Designing a nanobody against a Malvaceae non-specific lipid-transfer protein

The target, a non-specific lipid-transfer protein from the mallow family, has this sequence: MGLSWYLGVVGLVVLVSTASSVHGMTCQQALTELSPCGPFLRDMAPSPAAPCCTAVSDVNAAASTTQARRDLCECFEKNASAYGVKPEKAKLLPGLCGVTVPVPIDPTVNCKTIK

The starting binder, a 126-residue nanobody (VHH), has this sequence: QVQLVESGGGPVEAGGSLRLSCAASGRNVGYLDMAWFRQAPGKEREFLSVLFSGSGSTSIADSVKGRFTMSRDPAKITVYLQMNGLKPEDTAVYYCAAYFLFPVDPALAAKYALDWGQGTQVTVSS

In silico complex, binder last:
Amino acid sequence: MGLSWYLGVVGLVVLVSTASSVHGMTCQQALTELSPCGPFLRDMAPSPAAPCCTAVSDVNAAASTTQARRDLCECFEKNASAYGVKPEKAKLLPGLCGVTVPVPIDPTVNCKTIK
Amino acid sequence: QVQLVESGGGPVEAGGSLRLSCAASGRNVGYLDMAWFRQAPGKEREFLSVLFSGSGSTSIADSVKGRFTMSRDPAKITVYLQMNGLKPEDTAVYYCAAYFLFPVDPALAAKYALDWGQGTQVTVSS
Repeated sequence: MGLSWYLGVVGLVVLVSTASSVHGMTCQQALTELSPCGPFLRDMAPSPAAPCCTAVSDVNAAASTTQARRDLCECFEKNASAYGVKPEKAKLLPGLCGVTVPVPIDPTVNCKTIK
Repeated sequence: QVQLVESGGGPVEAGGSLRLSCAASGRNVGYLDMAWFRQAPGKEREFLSVLFSGSGSTSIADSVKGRFTMSRDPAKITVYLQMNGLKPEDTAVYYCAAYFLFPVDPALAAKYALDWGQGTQVTVSS
């Protein structure tokens, strides 16, 4: 009877420790999340898939500080050419997904200007 | 976070066949481009094949074309490397890798992987 309360409390603490320890998003994490956007960004699909737009929204929300947004900007700038991302598609992506605060996915942006 | 686990390696006689598997887990793993590499002792990792998630098409390195084929089971998020006509020079550790997008220049591919599996050993006896 009393053990169920203790197991619930211990389980909650463990889940909070593992699930909530990530407050910033790394470049690898952002690219993994944004993987559904790849076909659109390389001009291999005419529009972003629904999971792409979910990912754009999630990445935008995770980039809640100026530094987090600048870090993501540098991630995309350094990787976009190797991946063959089309800049014009990257610029369109936030608007097509209905994201009002653009995630800096655009590889042509000067990352130092990100506020 | 993507996690990749290779399996299916082992000893095989020359001329034999093996099928390697790479199980991917994590969010949106079905959208990743997936590739196979191998690394023989004392050598750099060699690109073997890539499966493009968007089109489902594959590209196979010339060194193994006609002997190796790559495929995917999207329901299980597993990619396969079917290896036929194995030769002693195919002895290596075989790795799968996942990509946001496979790079336009394959020479950059090892540098731009998001994650690698642990590898599975293939040993081809003569």

Residues are numbered sequentially along each chain, without an antibody numbering scheme. All structures and outcomes here are computed predictions, and none comes from an experiment.

The site is mostly helical, covering parts of the target from Q28 to R42, the area around P51, and the stretch from K78 to V85. At the start, the binder's CDR1 loop lies against target E33, S35, P36 and P51. Its CDR3 loop reaches from target Q28 to R42 and Y83, with binder F100 resting on target L31, L34, S35 and Y83. Each candidate makes one or more replacements in the baseline, meaning the best design so far.

1. True or false: N28Q, L101Q and L114Y together weaken predicted binding? True, and by a large margin, so the starting design remains the baseline. There, binder N28 in CDR1 hydrogen-bonds through the backbone with target S35 and rests on P36. In CDR3, binder L101 lies against target G38, R42 and Y83, while binder L114 meets target Q28, L31 and T32. The candidate has no reliable modelled placement. Trading two leucines for more polar side chains may cost hydrophobic contact, but the three replacements cannot be judged separately.

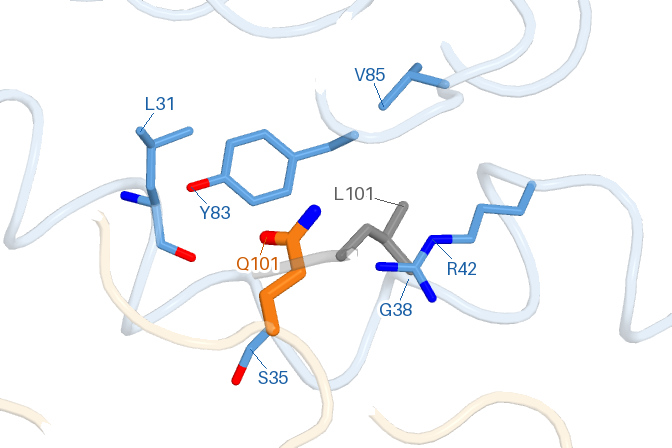
Binder L101Q is shown near target G38, R42 and Y83, with the old side chain gray, the new one orange and target residues blue, as in all the close-ups. Each close-up shows one of several predicted models, with close polar atoms joined by dashes; the text goes by what most predictions agree on, which may be fewer bonds.

2. How does a candidate with N28H, L101G and Y112L fare against the baseline? It is predicted to fare better, and all three replacements carry forward. Binder H28 stays on target P36 without the bond to S35. Binder G101 only grazes target R42 and Y83, and L112, in CDR3, keeps target A82 and Y83 but lets go of N79. Elsewhere, binder D33 gains a salt bridge with target R42 and binder F100 reaches target G38, while binder Y31 leaves target P51 and binder F102 loses its backbone bond to R42. Removing the side chain at 101 may make room for the new contacts, though this candidate cannot assign the credit.

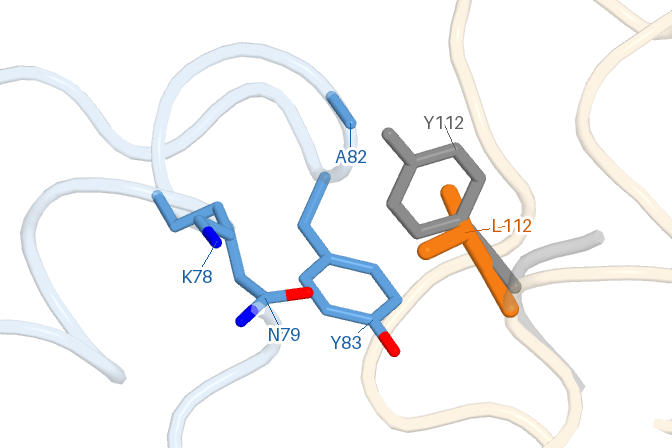
Binder Y112L is shown beside target K78, N79, A82 and Y83.

3. Does L112Y render the binder less effective? No, it is predicted to be more effective, and this becomes the baseline. Both residues touch target A82 and Y83 and make a backbone hydrogen bond with Y83, but the restored tyrosine also reaches target N79. Its broad ring probably covers this helix end better than leucine does. The previous candidate therefore seems to have improved in spite of Y112L.

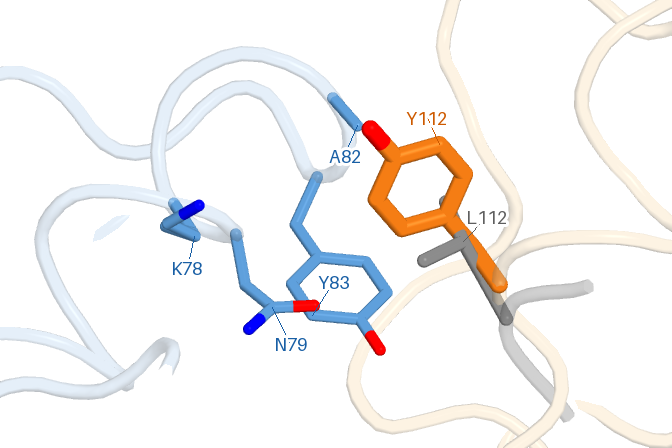
Binder L112Y is shown with target K78, N79, A82 and Y83.

4. What do H28Y, Y112R and L114R together do to the interaction? They are predicted to loosen it greatly, and the baseline stands. Binder H28 had rested on target E33 and P36, Y112 on target N79, A82 and Y83, and L114 on target L31 and T32. No dependable binding geometry emerges for the candidate. Long, charged arginines may suit those largely uncharged patches poorly, but the share of each replacement is unknown.

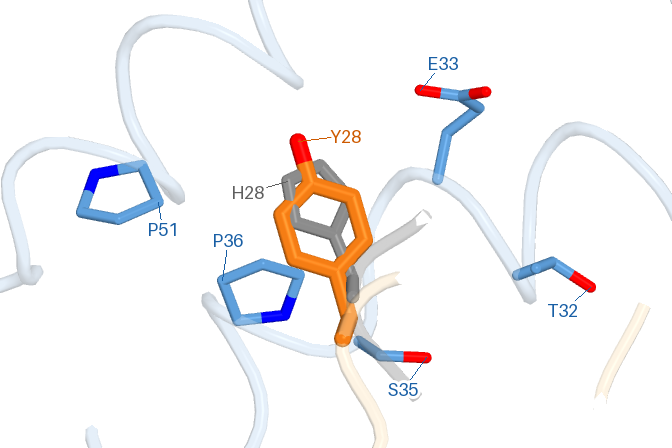
Binder H28Y is shown near target E33, S35 and P36.

5. True or false: P103M makes the nanobody a weaker binder in the prediction? True, much weaker, and proline stays. Binder P103, in CDR3, only brushes target A82, whereas methionine sits against it more fully. That added contact does not explain the loss. A long, greasy side chain may simply suit this part of the loop poorly.

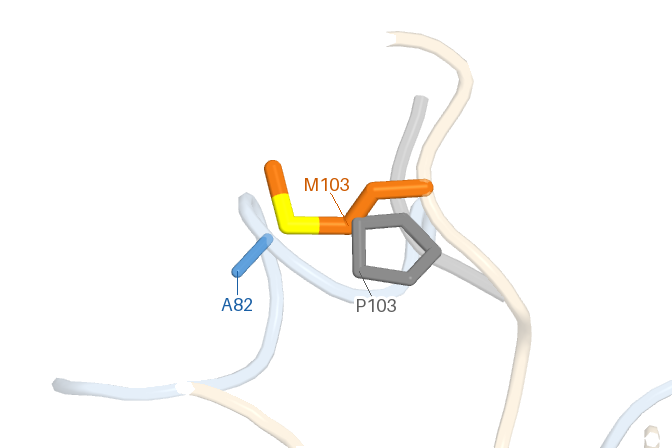
Binder P103M is shown next to target A82.

6. Could you say how P103N compares with the baseline? It fares better in the prediction and is kept. Where proline hardly met the target, binder N103 hydrogen-bonds to the backbone of target S81, forms a backbone-to-backbone bond with A82, and lies against Y83 and G84. Binder Y31 gains target P39 and binder V104 gains target A82, while binder H28 leaves target E33 and binder Y112 no longer packs against target Y83. Helix ends expose backbone groups that a short amide can pair with. Methionine lacks that amide, which may be why merely removing proline is not enough.

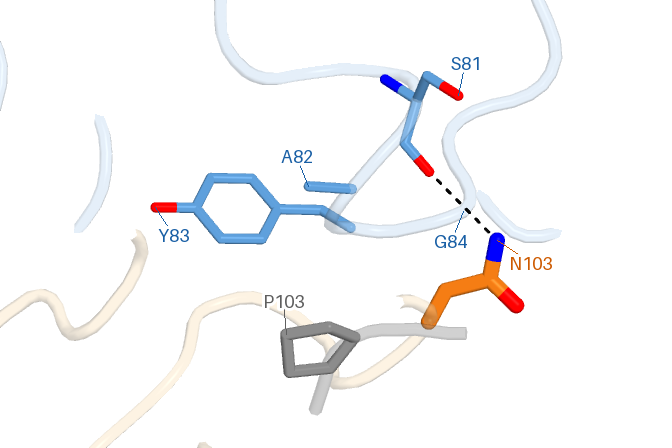
Binder P103N is shown among target S81, A82, Y83 and G84.

7. Does L114N make the binder less effective against the target? Yes, far less by prediction, so leucine is retained. Binder L114 makes a backbone hydrogen bond with target Q28 and presses on target L31. With asparagine, the model finds no convincing complex. Asparagine is close to leucine in size but polar, which suggests that the hydrophobic contact matters.

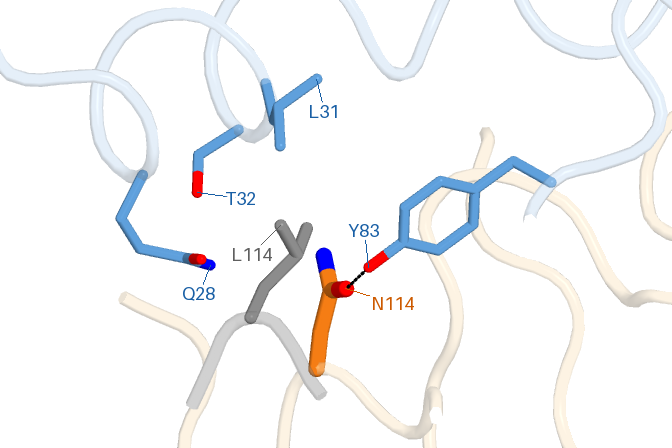
Binder L114N is shown near target Q28, L31 and T32.

8. What does Y31D do to the interaction? It sharply loosens the predicted interaction and is dropped. In the baseline, the ring of binder Y31 spreads from CDR1 over target S35, P36 and P39. With aspartate, the binder's position becomes uncertain. Aromatic rings pack well on prolines, and a short, charged side chain probably cannot replace that surface.

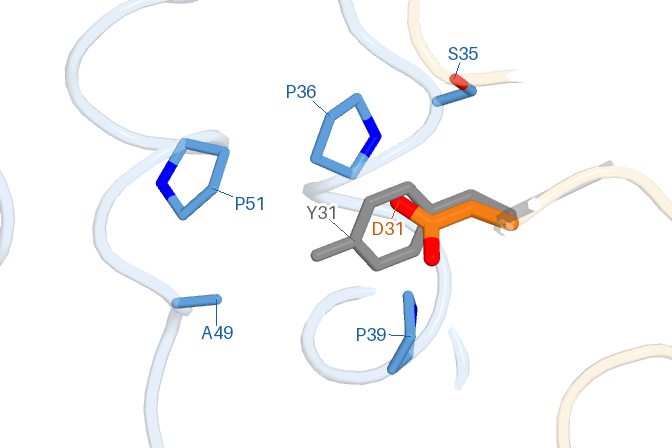
Binder Y31D, laid onto the earlier design's pose, is shown with target S35, P36 and P39.

9. True or false: G101L weakens predicted binding? True, greatly, and glycine remains. Binder G101 makes only glancing contact with target R42, A82 and Y83, yet putting leucine back leaves no trustworthy modelled complex. The starting design did accommodate leucine here, so context appears to matter. The loop as it now sits may need the room or backbone freedom that glycine provides.

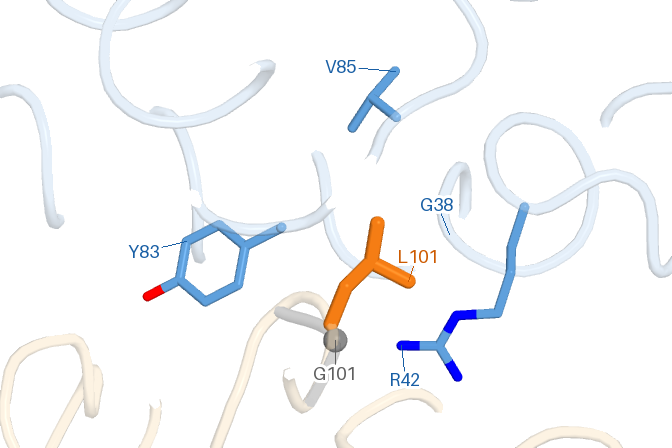
Binder G101L is shown near target G38, R42, Y83 and V85.

10. How does R27F fare compared with the baseline? It is predicted to fare far worse and is set aside. Binder R27, in CDR1, forms a salt bridge with target E33, whereas phenylalanine finds no lasting contact. The binder shifts, and its N103 loses the backbone bond with target A82 along with its contacts on Y83 and G84. The charge pair may thus help position the whole binder.

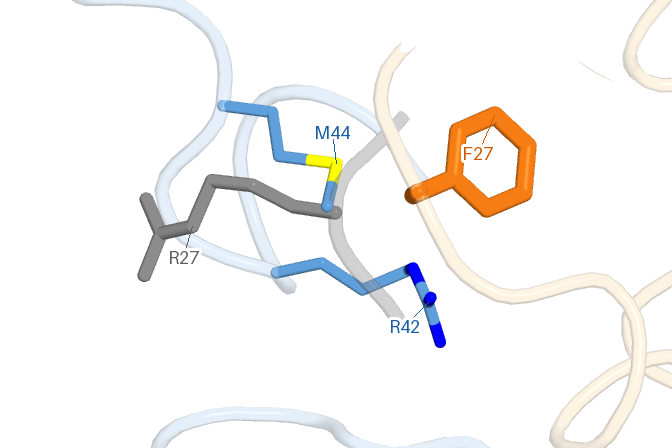
Binder R27F is shown with target R42 and M44, with the old binder laid onto the new pose.

11. Does G101R render the binder less effective? Yes, it is expected to be much less effective, and the baseline is unchanged. Binder G101 sits lightly by target R42, A82 and Y83, and the arginine candidate cannot be placed with confidence. Repulsion from target R42 could contribute. Since neutral leucine also does badly, however, crowding or lost flexibility is the more economical explanation.

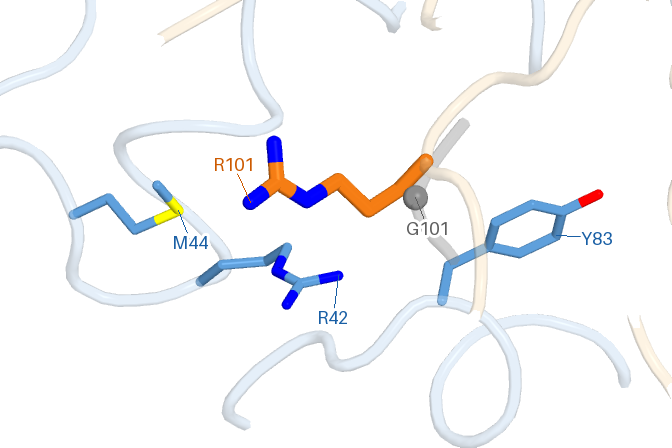
Binder G101R is shown near target R42, M44 and Y83.

12. What does H28N do to the interaction with the target? It loosens the predicted interaction, so histidine stays. In this comparison, both residues at binder position 28 make a backbone hydrogen bond with target S35 and rest on P36. Binder Y112 even regains its packing on target Y83. The contacts do not account for the decline.

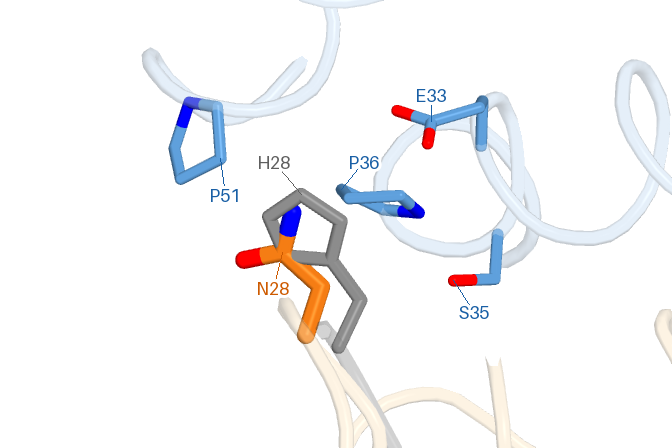
Binder H28N is shown beside target E33, S35, P36 and P51.

13. True or false: Y112Q makes the nanobody a weaker binder? True, it is predicted to be far weaker, and tyrosine is kept. Binder Y112 lies on target A82 and makes a backbone hydrogen bond with Y83, while the glutamine candidate has no well-defined placement. Leucine preserved those contacts earlier, though with a poorer result than tyrosine. The position seems to want nonpolar surface, preferably a ring.

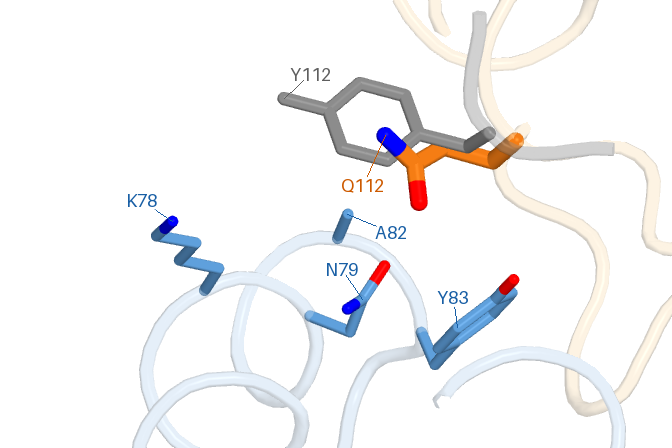
Binder Y112Q is shown with target N79, A82 and Y83.

14. How would you describe the showing of L114Y, on its own, against the baseline? It fares far worse in the prediction and is not adopted. Binder L114 has its backbone bond with target Q28 and its contact with target L31, but tyrosine yields no credible arrangement. The ring offers plenty of nonpolar surface, so size and shape probably count here too. This replacement alone might have been enough to undo the first candidate.

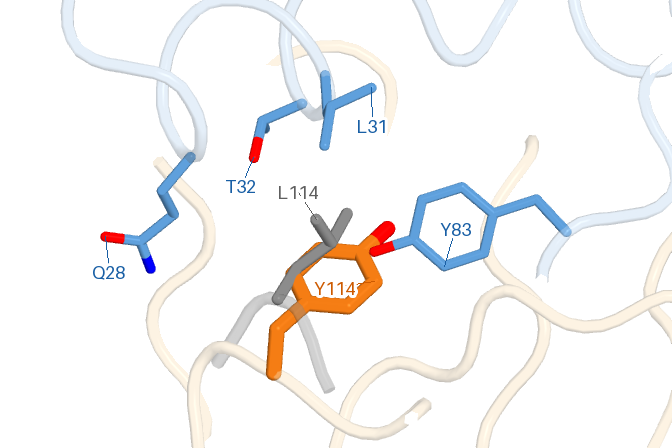
Binder L114Y, laid onto the earlier design's pose, is shown near target Q28, L31 and T32.

15. Does D115H make the binder less effective? No, it is predicted to be more effective, and it joins the baseline. Binder D115, in CDR3, scarcely reaches target Q28. Histidine lies against both target Q28 and T32 and hydrogen-bonds to T32. A ring that can both pack and hydrogen-bond plausibly suits these uncharged polar residues better than a short carboxylate does.

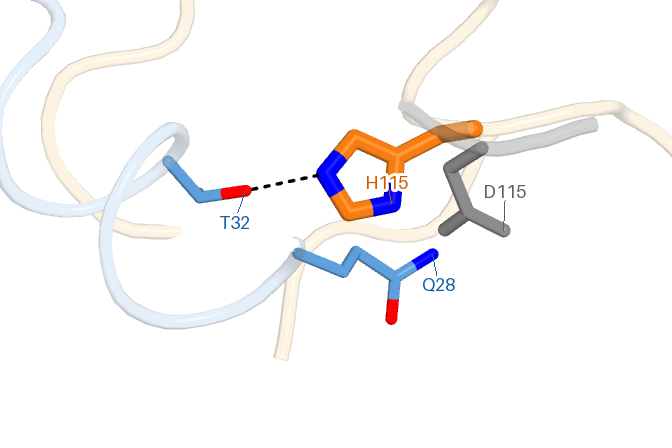
Binder D115H is shown beside target Q28 and T32.

16. What does H28N do to the interaction now that binder H115 is present? Nothing notable happens, as the predicted interaction holds, and the baseline keeps histidine. Either residue at binder position 28 rests on target P36. Given the earlier decline with the same replacement, any advantage of histidine appears to depend on the rest of the design.

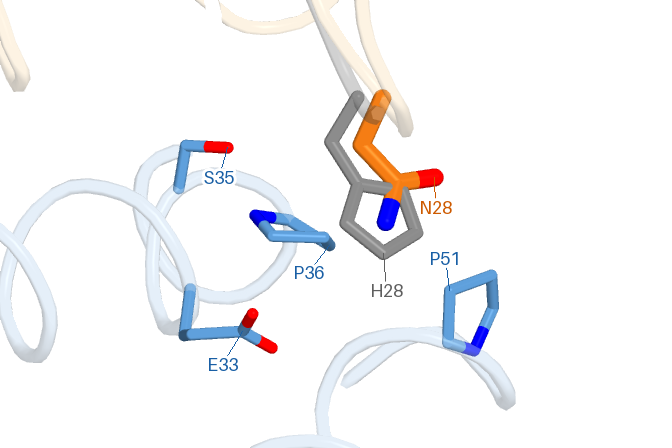
Binder H28N is shown with target E33, S35, P36 and P51.

17. True or false: L114D weakens predicted binding? True, by a wide margin, and leucine stays. Binder L114 still bonds through the backbone with target Q28 and leans on target L31, whereas the aspartate candidate has no reliable position on the target. Placing a charge against a leucine is likely to be costly. As with asparagine and tyrosine, the result points to a need for a compact hydrophobic side chain.

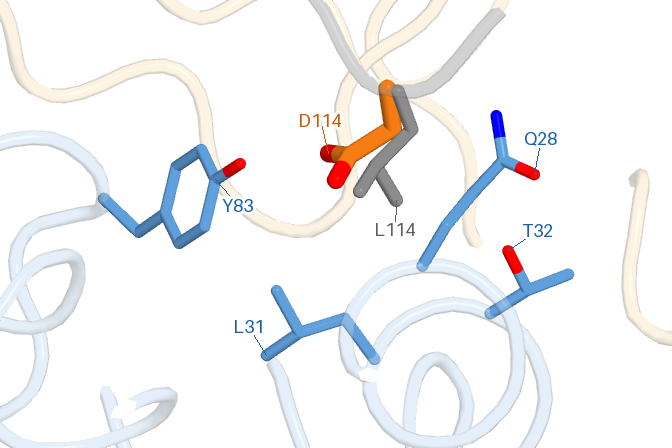
Binder L114D, laid onto the earlier design's pose, is shown near target Q28, L31 and T32.

The best design overall is candidate 15, which differs from the start by N28H, L101G, P103N and D115H. It is predicted to bind far better than the start, and its interface is modelled with confidence.

Its sequence is: QVQLVESGGGPVEAGGSLRLSCAASGRHVGYLDMAWFRQAPGKEREFLSVLFSGSGSTSIADSVKGRFTMSRDPAKITVYLQMNGLKPEDTAVYYCAAYFGFNVDPALAAKYALHWGQGTQVTVSS

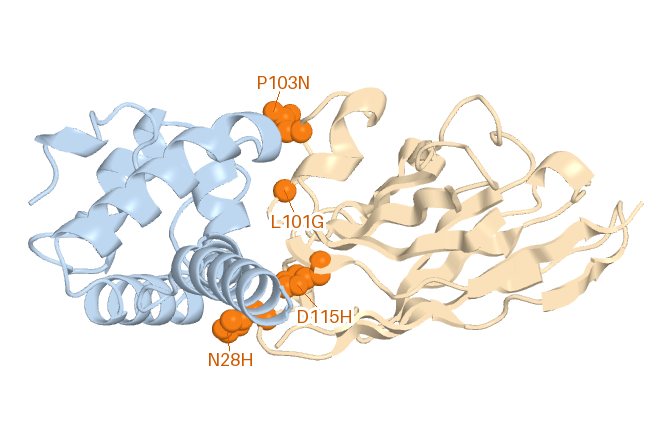
The whole final complex is shown with the target pale blue, the binder pale orange, and the side chains that differ from the start as orange spheres.

The predictions favor a binder with a hydrophobic center and well-matched polar contacts around it. Binder F100 fills that center, touching target L31, L34, S35, G38, L41, Y83 and V85, although it is never varied. Around it, the favored side chains are leucine at binder 114 against target L31, tyrosine at binder 31 over target P36 and P39, and tyrosine at binder 112 on target A82.

For polar contacts, the predictions favor arginine at binder 27 for target E33, asparagine at binder 103 for the target backbone at S81 and A82, and histidine at binder 115 for target Q28 and T32. Binder D33 pairs with target R42, though it too is untested. Glycine is preferred at binder 101, while binder 28 is more forgiving, with histidine matching or beating asparagine.

The predictions argue against large side chains at binder 101, methionine at 103, small polar or charged residues or a bulky ring at 114, and giving up the tyrosines at 31 and 112 or the positive charge at 27.